The target is a bacterial BrnT family toxin.

Target sequence: MIDWADVRGFDWDEGNSRKSVDKHSVSQAEAEQVSFNQPLLVVADPKHSALDPRYHALGITDDGRRLHVSFTLRAANTLIRVISARDMHRKERAIHDQTSESQT

Starting nanobody, numbered sequentially along the chain: QVKLEESGGGLVQAGRSLRLSCAASEHLDSLFWMGWFRQAPGKERESVAVIFGSSGYTSYADSVKGRFTISRDNAKKTLYLQMNSLKPEDTAVYYCAARRPDLLYERSWGQGTQVTVSS

Computed backbone of the complex, before any changes:
Amino acid sequence: MIDWADVRGFDWDEGNSRKSVDKHSVSQAEAEQVSFNQPLLVVADPKHSALDPRYHALGITDDGRRLHVSFTLRAANTLIRVISARDMHRKERAIHDQTSESQT
Amino acid sequence: QVKLEESGGGLVQAGRSLRLSCAASEHLDSLFWMGWFRQAPGKERESVAVIFGSSGYTSYADSVKGRFTISRDNAKKTLYLQMNSLKPEDTAVYYCAARRPDLLYERSWGQGTQVTVSS
């Protein structure tokens, strides 16, 4: 479970700063916007151990672009390190839409 | 709900600067984030700049990087947006927004302040 009170920002370096722009045309700003807009769904990735946890966020940019952001936490769970950001697939959009209806 | 009240909007010539302020009812460093959003006529509301409550980490929209600076004064419970090198496309109603750390709560919004940039 992520304690959002401890989250202090994002971790960008040469290893991840251009990956999503180059592969999926998603800027750092767009990936960060997912954290600021609603609705936002975050789930743990079941394929990773508790020692290297990974998460998936389904959220929206300011222009309404629906993104899937895979990320981990760094610096004692205080920084979000984006692994990849891309457009949602059809099933992800369906899940995100259902979550919106439930939260409203 | 965090109560938020913006000020500092107005009419300004392109290339000039303007500083927006947002007074908050809570300590800023106890929030997940505070930020500035804007909405131009016929467009959706978009984020402009956001600052994280505990760390002061800042996030900017690509269209404003290098021109706008978000800052805060925690003692005064006030968030600022310094807008330099203004362009006509920056014309919008600017909103202060905040989010508490629990994702179950909705974002809190101010009433907005109009910024108009003339050529």

Nothing here is measured in a laboratory: every structure is computed, and every effect on binding is a prediction.

## Mutant 1: W33F

With W33F, the binder's predicted hold on the target loosens. Trp33, in CDR1, rests against the target's helical Phe36. Phenylalanine is still aromatic, but it is smaller and lacks the indole NH, and the mutant cannot be placed reliably on the target. Aromatic character alone is apparently not enough.

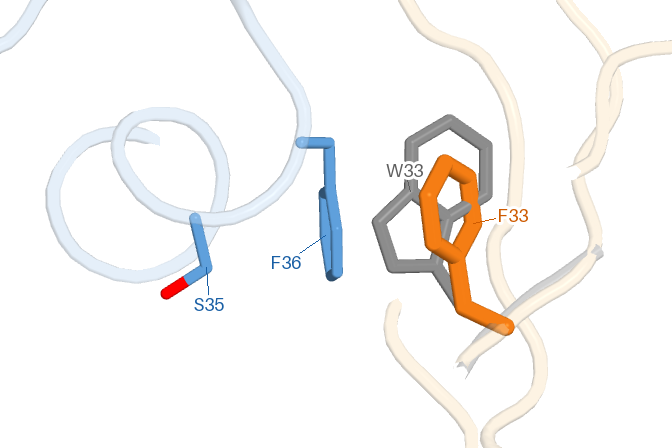
W33F overlaid on the earlier pose near target Ser35 and Phe36, with the old side chain gray, the new one orange and target residues blue. In every panel, a dashed line is a polar contact in that particular model; only those that persist from model to model count as bonds in the text.

## Mutant 2: Y57A

What Y57A does, in the prediction, is reduce binding. Tyr57, in CDR2, lies against the target's Gly9 and Phe10 and hydrogen-bonds to its Glu32. Alanine has neither ring nor hydroxyl, and no dependable pose emerges, so we cannot yet tell which loss matters more.

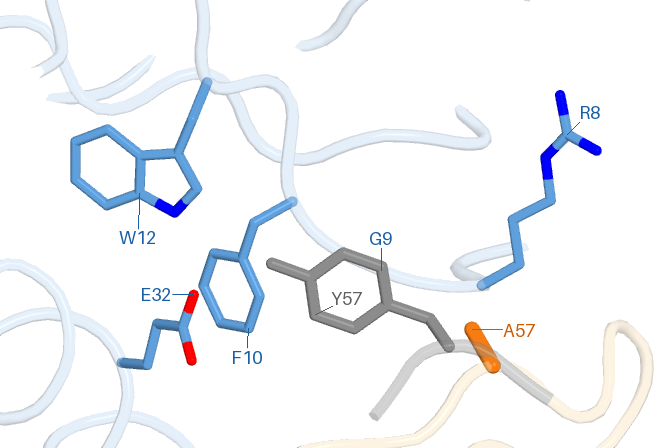
Y57A beside target Gly9, Phe10 and Glu32.

## Mutant 3: R107S

The R107S mutant is predicted to bind the target worse. Arg107, in CDR3, hydrogen-bonds to the target's Asn37 and to the backbone of its Phe36. Serine is probably too short to reach these partners, and the binding mode becomes uncertain.

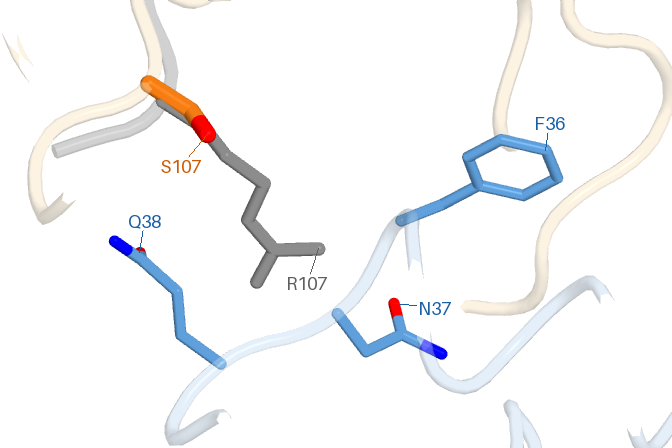
R107S overlaid on the earlier pose near target Phe36, Asn37 and Gln38.

## Mutant 4: F52P/S54W/R107K

F52P/S54W/R107K is a change expected to reduce affinity. In CDR2, Phe52 covers the target's Arg8, Gly9, Phe10 and Phe36, while Ser54 hydrogen-bonds to Arg8. Proline removes a central ring, tryptophan adds bulk, and lysine replaces the guanidinium of the binder's Arg107. The complex is poorly defined, and any of these could be responsible.

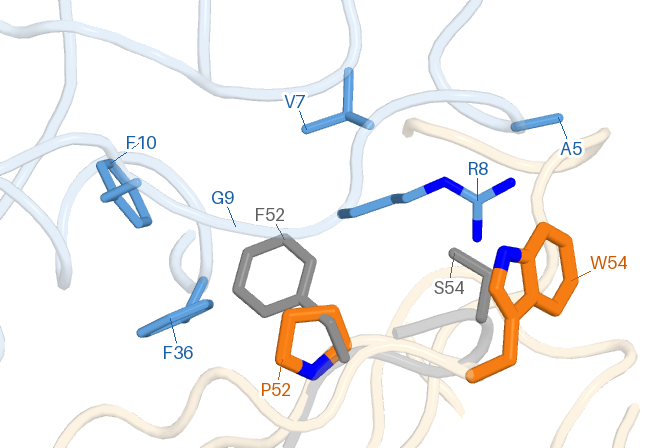
S54W and F52P overlaid on the earlier pose near target Arg8, Gly9, Phe10 and Phe36.

## Mutant 5: Y57F

With Y57F, the modelled grip on the target weakens. Phenylalanine keeps the ring of the binder's Tyr57 but lacks its hydroxyl, and again no reliable pose appears. Together with Y57A, this suggests that the position needs a polar partner for the target's Glu32.

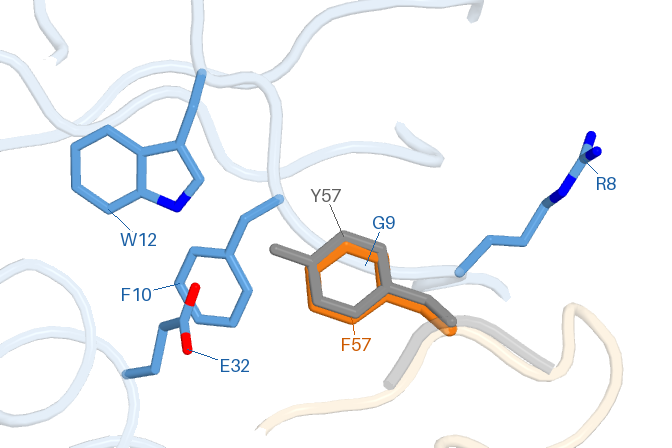
Y57F beside target Gly9, Phe10 and Glu32.

## Mutant 6: R107F

What R107F does is lower predicted binding. Phenylalanine restores the bulk that serine lacks, but its side chain cannot hydrogen-bond to the target's Asn37 or Phe36 backbone, and the pose is unresolved. This site seems to favor length and polarity together.

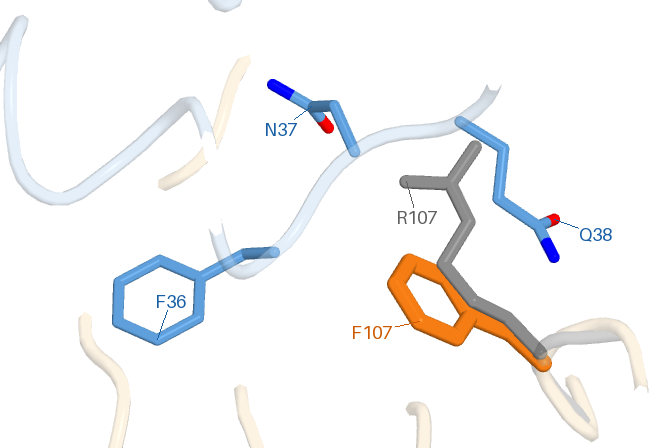
R107F overlaid on the earlier pose near target Phe36, Asn37 and Gln38.

## Mutant 7: S54P

The S54P mutant is expected to bind less well. The binder's Ser54 touches and hydrogen-bonds to the target's Arg8. Proline has no hydroxyl or backbone NH and restricts the shape of CDR2. Without a trustworthy pose, a strained loop is only one plausible explanation.

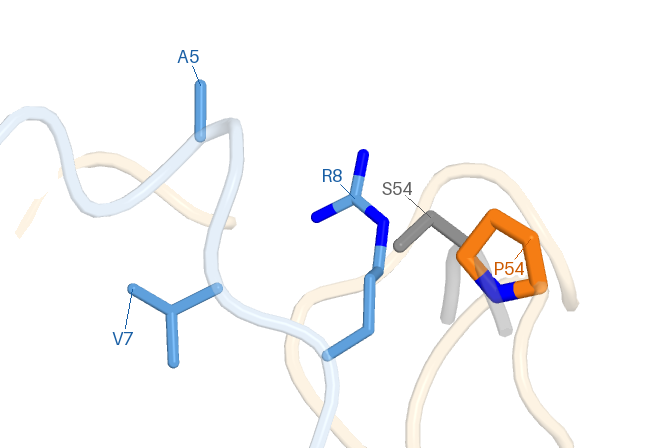
S54P beside target Ala5, Val7 and Arg8.

## Mutant 8: F52Y/S54R/E106D

For the complex, F52Y/S54R/E106D is predicted to be affinity-reducing. Tyrosine adds a hydroxyl to the binder's closely surrounded Phe52, arginine brings positive charge near the target's Arg8, and aspartate shortens a CDR3 residue that only grazes the target's Gln38. The mutant has no clear placement, and the effects cannot be separated. The starting design is still the running best.

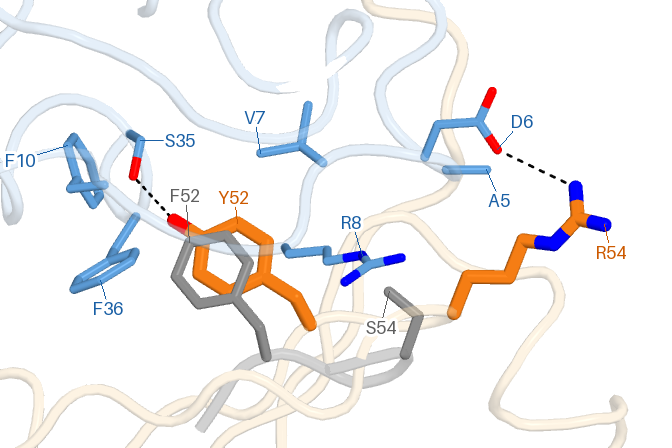
F52Y and S54R near target Arg8, Phe10 and Phe36.

## Mutant 9: R99K

With R99K, the predicted hold tightens. Arg99, in CDR3, leans on the target's Gln38, whereas lysine keeps the charge and hardly reaches that residue. The contacts do not explain the gain, though the slimmer side chain may be easier to accommodate. This mutant becomes the running best, and Lys99 is carried forward.

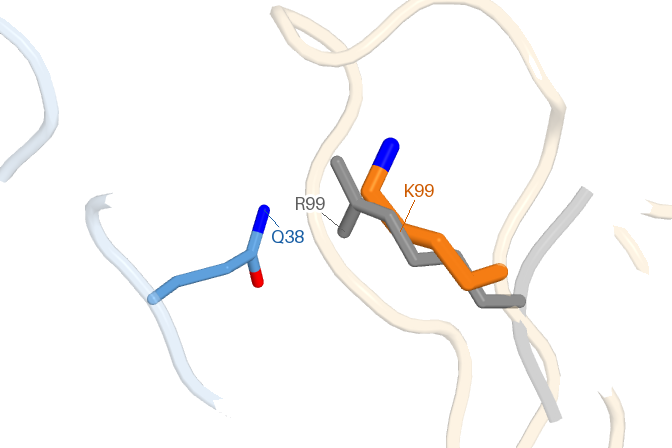
R99K beside target Gln38.

## Mutant 10: F32I/F52H/S55A

What F32I/F52H/S55A does is sharply reduce predicted binding. The binder's Phe32, in CDR1, contacts the target's Trp4 and Val7, and its Ser55, in CDR2, hydrogen-bonds to the backbone of Arg8. The mutant gives up the Phe32 ring and the Ser55 hydroxyl, and makes the ring at 52 smaller and more polar. No credible pose remains, and no single substitution can be blamed.

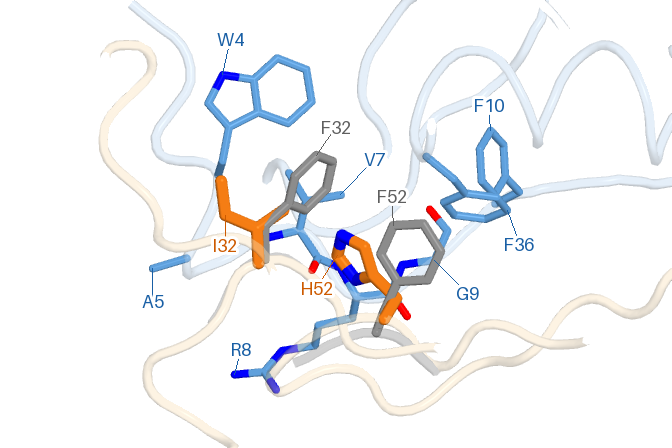
F52H and F32I overlaid on the earlier pose near target Trp4, Val7, Phe10 and Phe36.

## Mutant 11: V50E

The V50E mutant is predicted to bind far worse. Val50, in CDR2, makes a nonpolar contact with the target's Phe36. Glutamate would put a charge against that ring, near the target's acidic Glu32, which may be why the complex is no longer well defined.

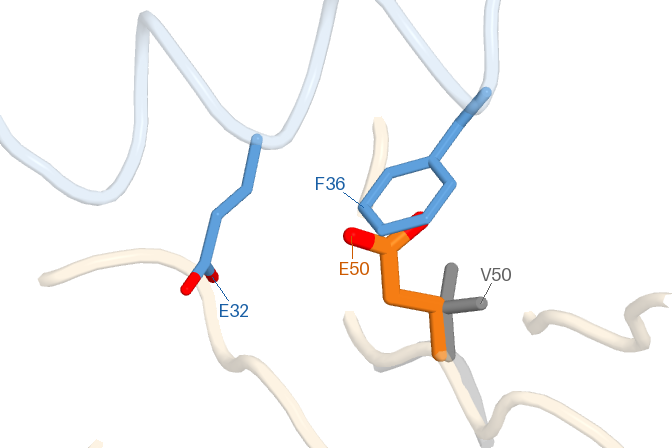
V50E overlaid on the earlier pose near target Glu32 and Phe36.

## Mutant 12: F32G/W33F/V50F

F32G/W33F/V50F is computed to be a strongly affinity-reducing change. Glycine removes the ring that meets the target's Trp4 and Val7. Phe33 cannot supply the hydrogen bond that Trp33 makes to the target's Ser35 backbone in the running best, and Phe50 may crowd the target's Phe36. The pose is uncertain. W33F is unfavorable alone in the starting design, but its share here is unknown.

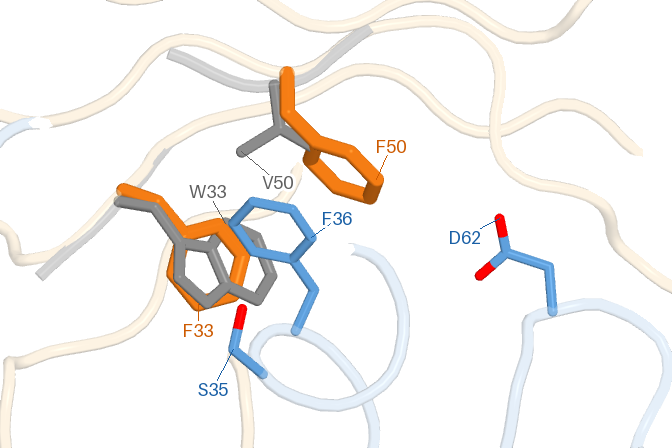
W33F and V50F near target Ser35 and Phe36.

## Mutant 13: V50W

With V50W, the modelled hold loosens greatly. Tryptophan is hydrophobic like the binder's Val50 but much larger, and the mutant finds no convincing pose. Taken with V50E, this suggests that the space beside the target's Phe36 suits a side chain that is both small and nonpolar.

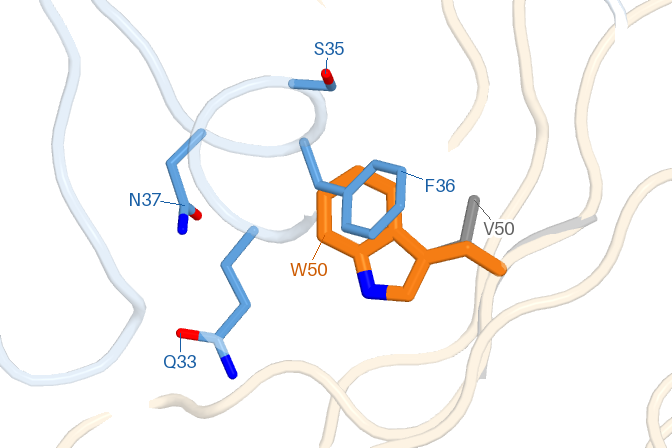
V50W overlaid on the earlier pose near target Ser35, Phe36 and Asn37.

## Mutant 14: S55G

What S55G does is give predicted binding a large boost. Ser55 hydrogen-bonds to the backbone of the target's Arg8, while Gly55 only brushes that residue. The binder's Ser54 also loses its hydrogen bond to Arg8, though it stays in contact. Lost bonds do not explain a gain, so the benefit may come from backbone shapes that glycine permits in CDR2. The running best now carries S55G/R99K.

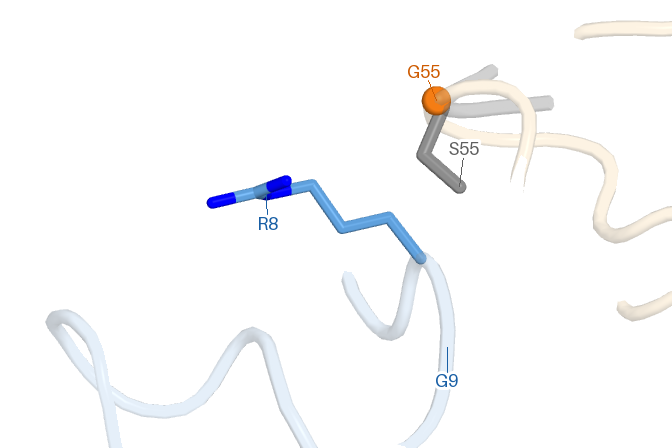
S55G beside target Arg8 and Gly9.

## Mutant 15: R100E

The R100E mutant is expected to bind worse. Neither arginine nor glutamate at this CDR3 position keeps in contact with the target, and the binder's Ser54 even gains a hydrogen bond to the target's Asp6 backbone. The contacts leave the loss unexplained. Charge reversal might act through loop shape or longer-range electrostatics.

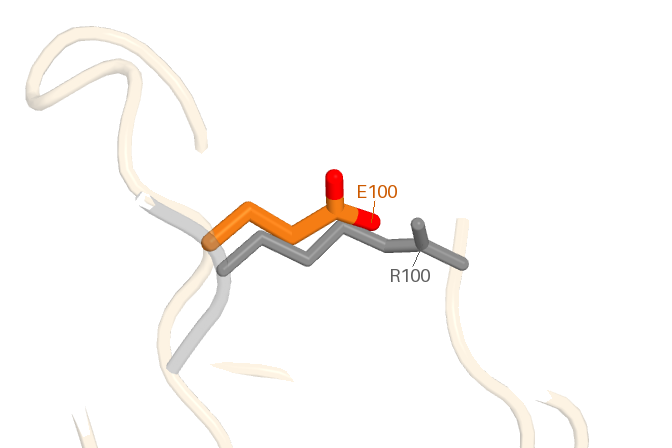
R100E, with no target residue close enough to be drawn.

## Mutant 16: Y57R

For the complex, Y57R is predicted to be roughly affinity-neutral. Arginine gives up the tyrosine's contacts with the target's Gly9 and Phe10 but forms a salt bridge with its Glu32. The pose shifts: the binder's Phe32 leaves the target's Trp4 for Arg8, Gly9 and Phe10, and framework contacts with the target's Asp62 disappear. Unlike alanine and phenylalanine, arginine can still engage Glu32, which may be why it is tolerated. The running best keeps Tyr57.

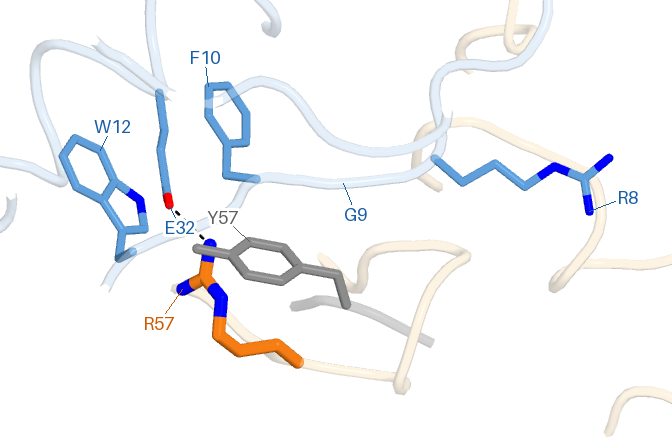
Y57R beside target Gly9, Phe10 and Glu32.

## Mutant 17: M34L/S54G/Y105S

With M34L/S54G/Y105S, the predicted hold strengthens. Gly54 hydrogen-bonds through its backbone to the target's Arg8, which Ser54 merely touches. In CDR3, Ser105 keeps the backbone hydrogen bond of Tyr105 to the target's Gln38, and CDR1 position 34 has no lasting target contact either way.

The binder's Tyr57 and Lys99 gain contacts with the target's Phe36 and Gln38, respectively, while its Phe32 leaves Val7 and its framework releases Asp62. A closer CDR2 fit may contribute, but no substitution is isolated. All three enter the running best.

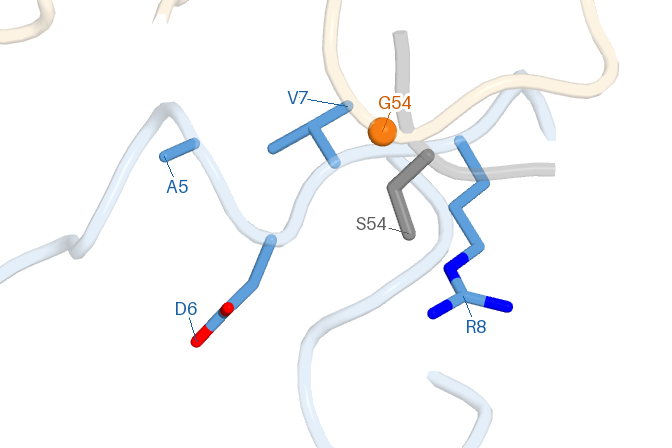
S54G beside target Asp6, Val7 and Arg8.

## Mutant 18: Y57Q/L103F/S105R

What Y57Q/L103F/S105R does is cut predicted binding severely. Gln57 stays against the target's Gly9 and Phe10 and hydrogen-bonds to the Phe10 backbone, but loses the tyrosine's links to Arg8, Glu32 and Phe36. In CDR3, Leu103 meets the target's Trp4, Leu40 and Val42, whereas Phe103 misses Val42. Arg105 loses the backbone bond to the target's Gln38, and Lys99 also leaves that residue.

Contacts with the target's Val7 and Asp62 return, apparently without compensating. Losing Glu32 fits the earlier pattern at position 57, but the other substitutions may matter too.

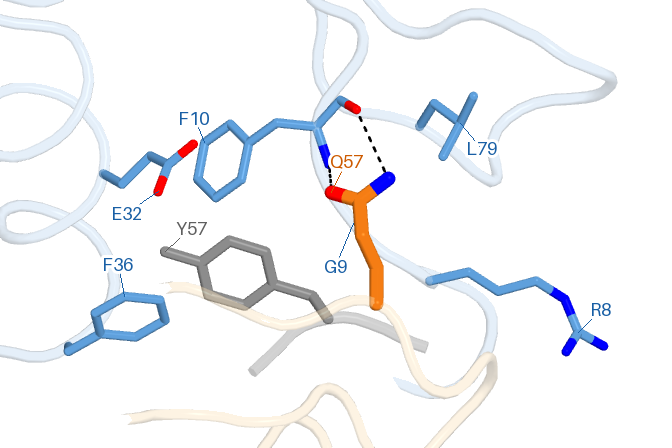
Y57Q beside target Arg8, Phe10, Glu32 and Phe36.

## Mutant 19: S105N

The S105N mutant is predicted to bind worse. Asn105 keeps the backbone bond to the target's Gln38, adds contacts with its Pro39, Leu40 and Gln103, and hydrogen-bonds to the Leu40 backbone. However, the binder's Leu103 lets go of the target's Trp4, Leu40 and Val42, although the binder's Pro101 and Leu104 now reach Trp4. The new contacts seem not to repay the loss of that hydrophobic anchor, and Ser105 stays.

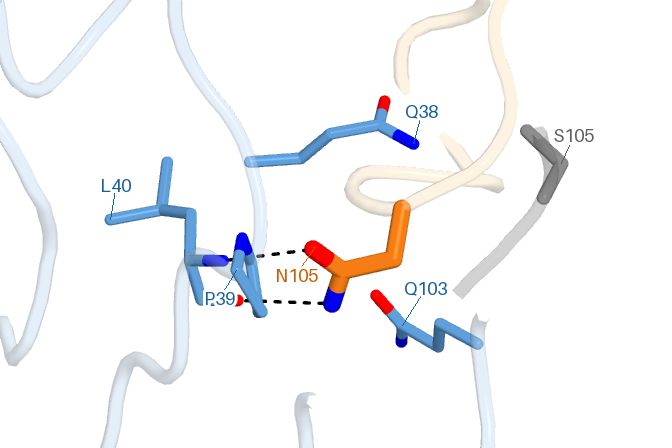
S105N near target Gln38, Pro39, Leu40 and Gln103, with the old binder overlaid on the new pose.

## What the target wants from a binder

The best design overall is mutant 17, carrying M34L/S54G/S55G/R99K/Y105S. It is predicted to bind far better than the starting nanobody, with a confidently modelled interface.

Final sequence: QVKLEESGGGLVQAGRSLRLSCAASEHLDSLFWLGWFRQAPGKERESVAVIFGGGGYTSYADSVKGRFTISRDNAKKTLYLQMNSLKPEDTAVYYCAAKRPDLLSERSWGQGTQVTVSS

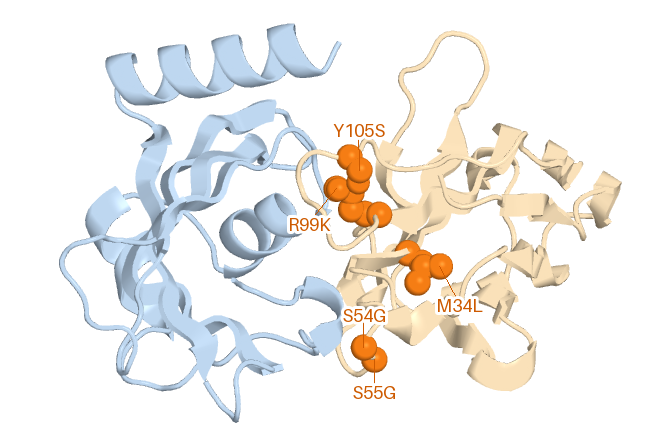
The final complex, with the target pale blue, the binder pale orange and side chains that differ from the start as orange spheres.

The predictions favor a nonpolar surround for the target's Phe36: tryptophan at binder position 33, a small valine at 50 and phenylalanine at 52, which also covers the target's Val7 to Phe10 loop. Position 57 appears to need a partner for the target's Glu32, with tyrosine supplying both a hydrogen bond and a packing surface. Beside the target's Arg8, glycine is favored at 55 and, on less direct evidence, at 54.

Around the target's Trp4, the favored design keeps Phe32 and Leu103, the latter also reaching the target's Leu40 and Val42. Along the target's Gln38, it uses Lys99, the backbone of a small Ser105, and Arg107. Framework contact with the target's Asp62 appears dispensable.

The predictions argue against negative charge or bulk at binder position 50, phenylalanine at 33, proline at 54, a nonpolar residue at 57, glutamate at 100, and serine or phenylalanine at 107. They also disfavor adding contacts at 105 at the cost of displacing Leu103.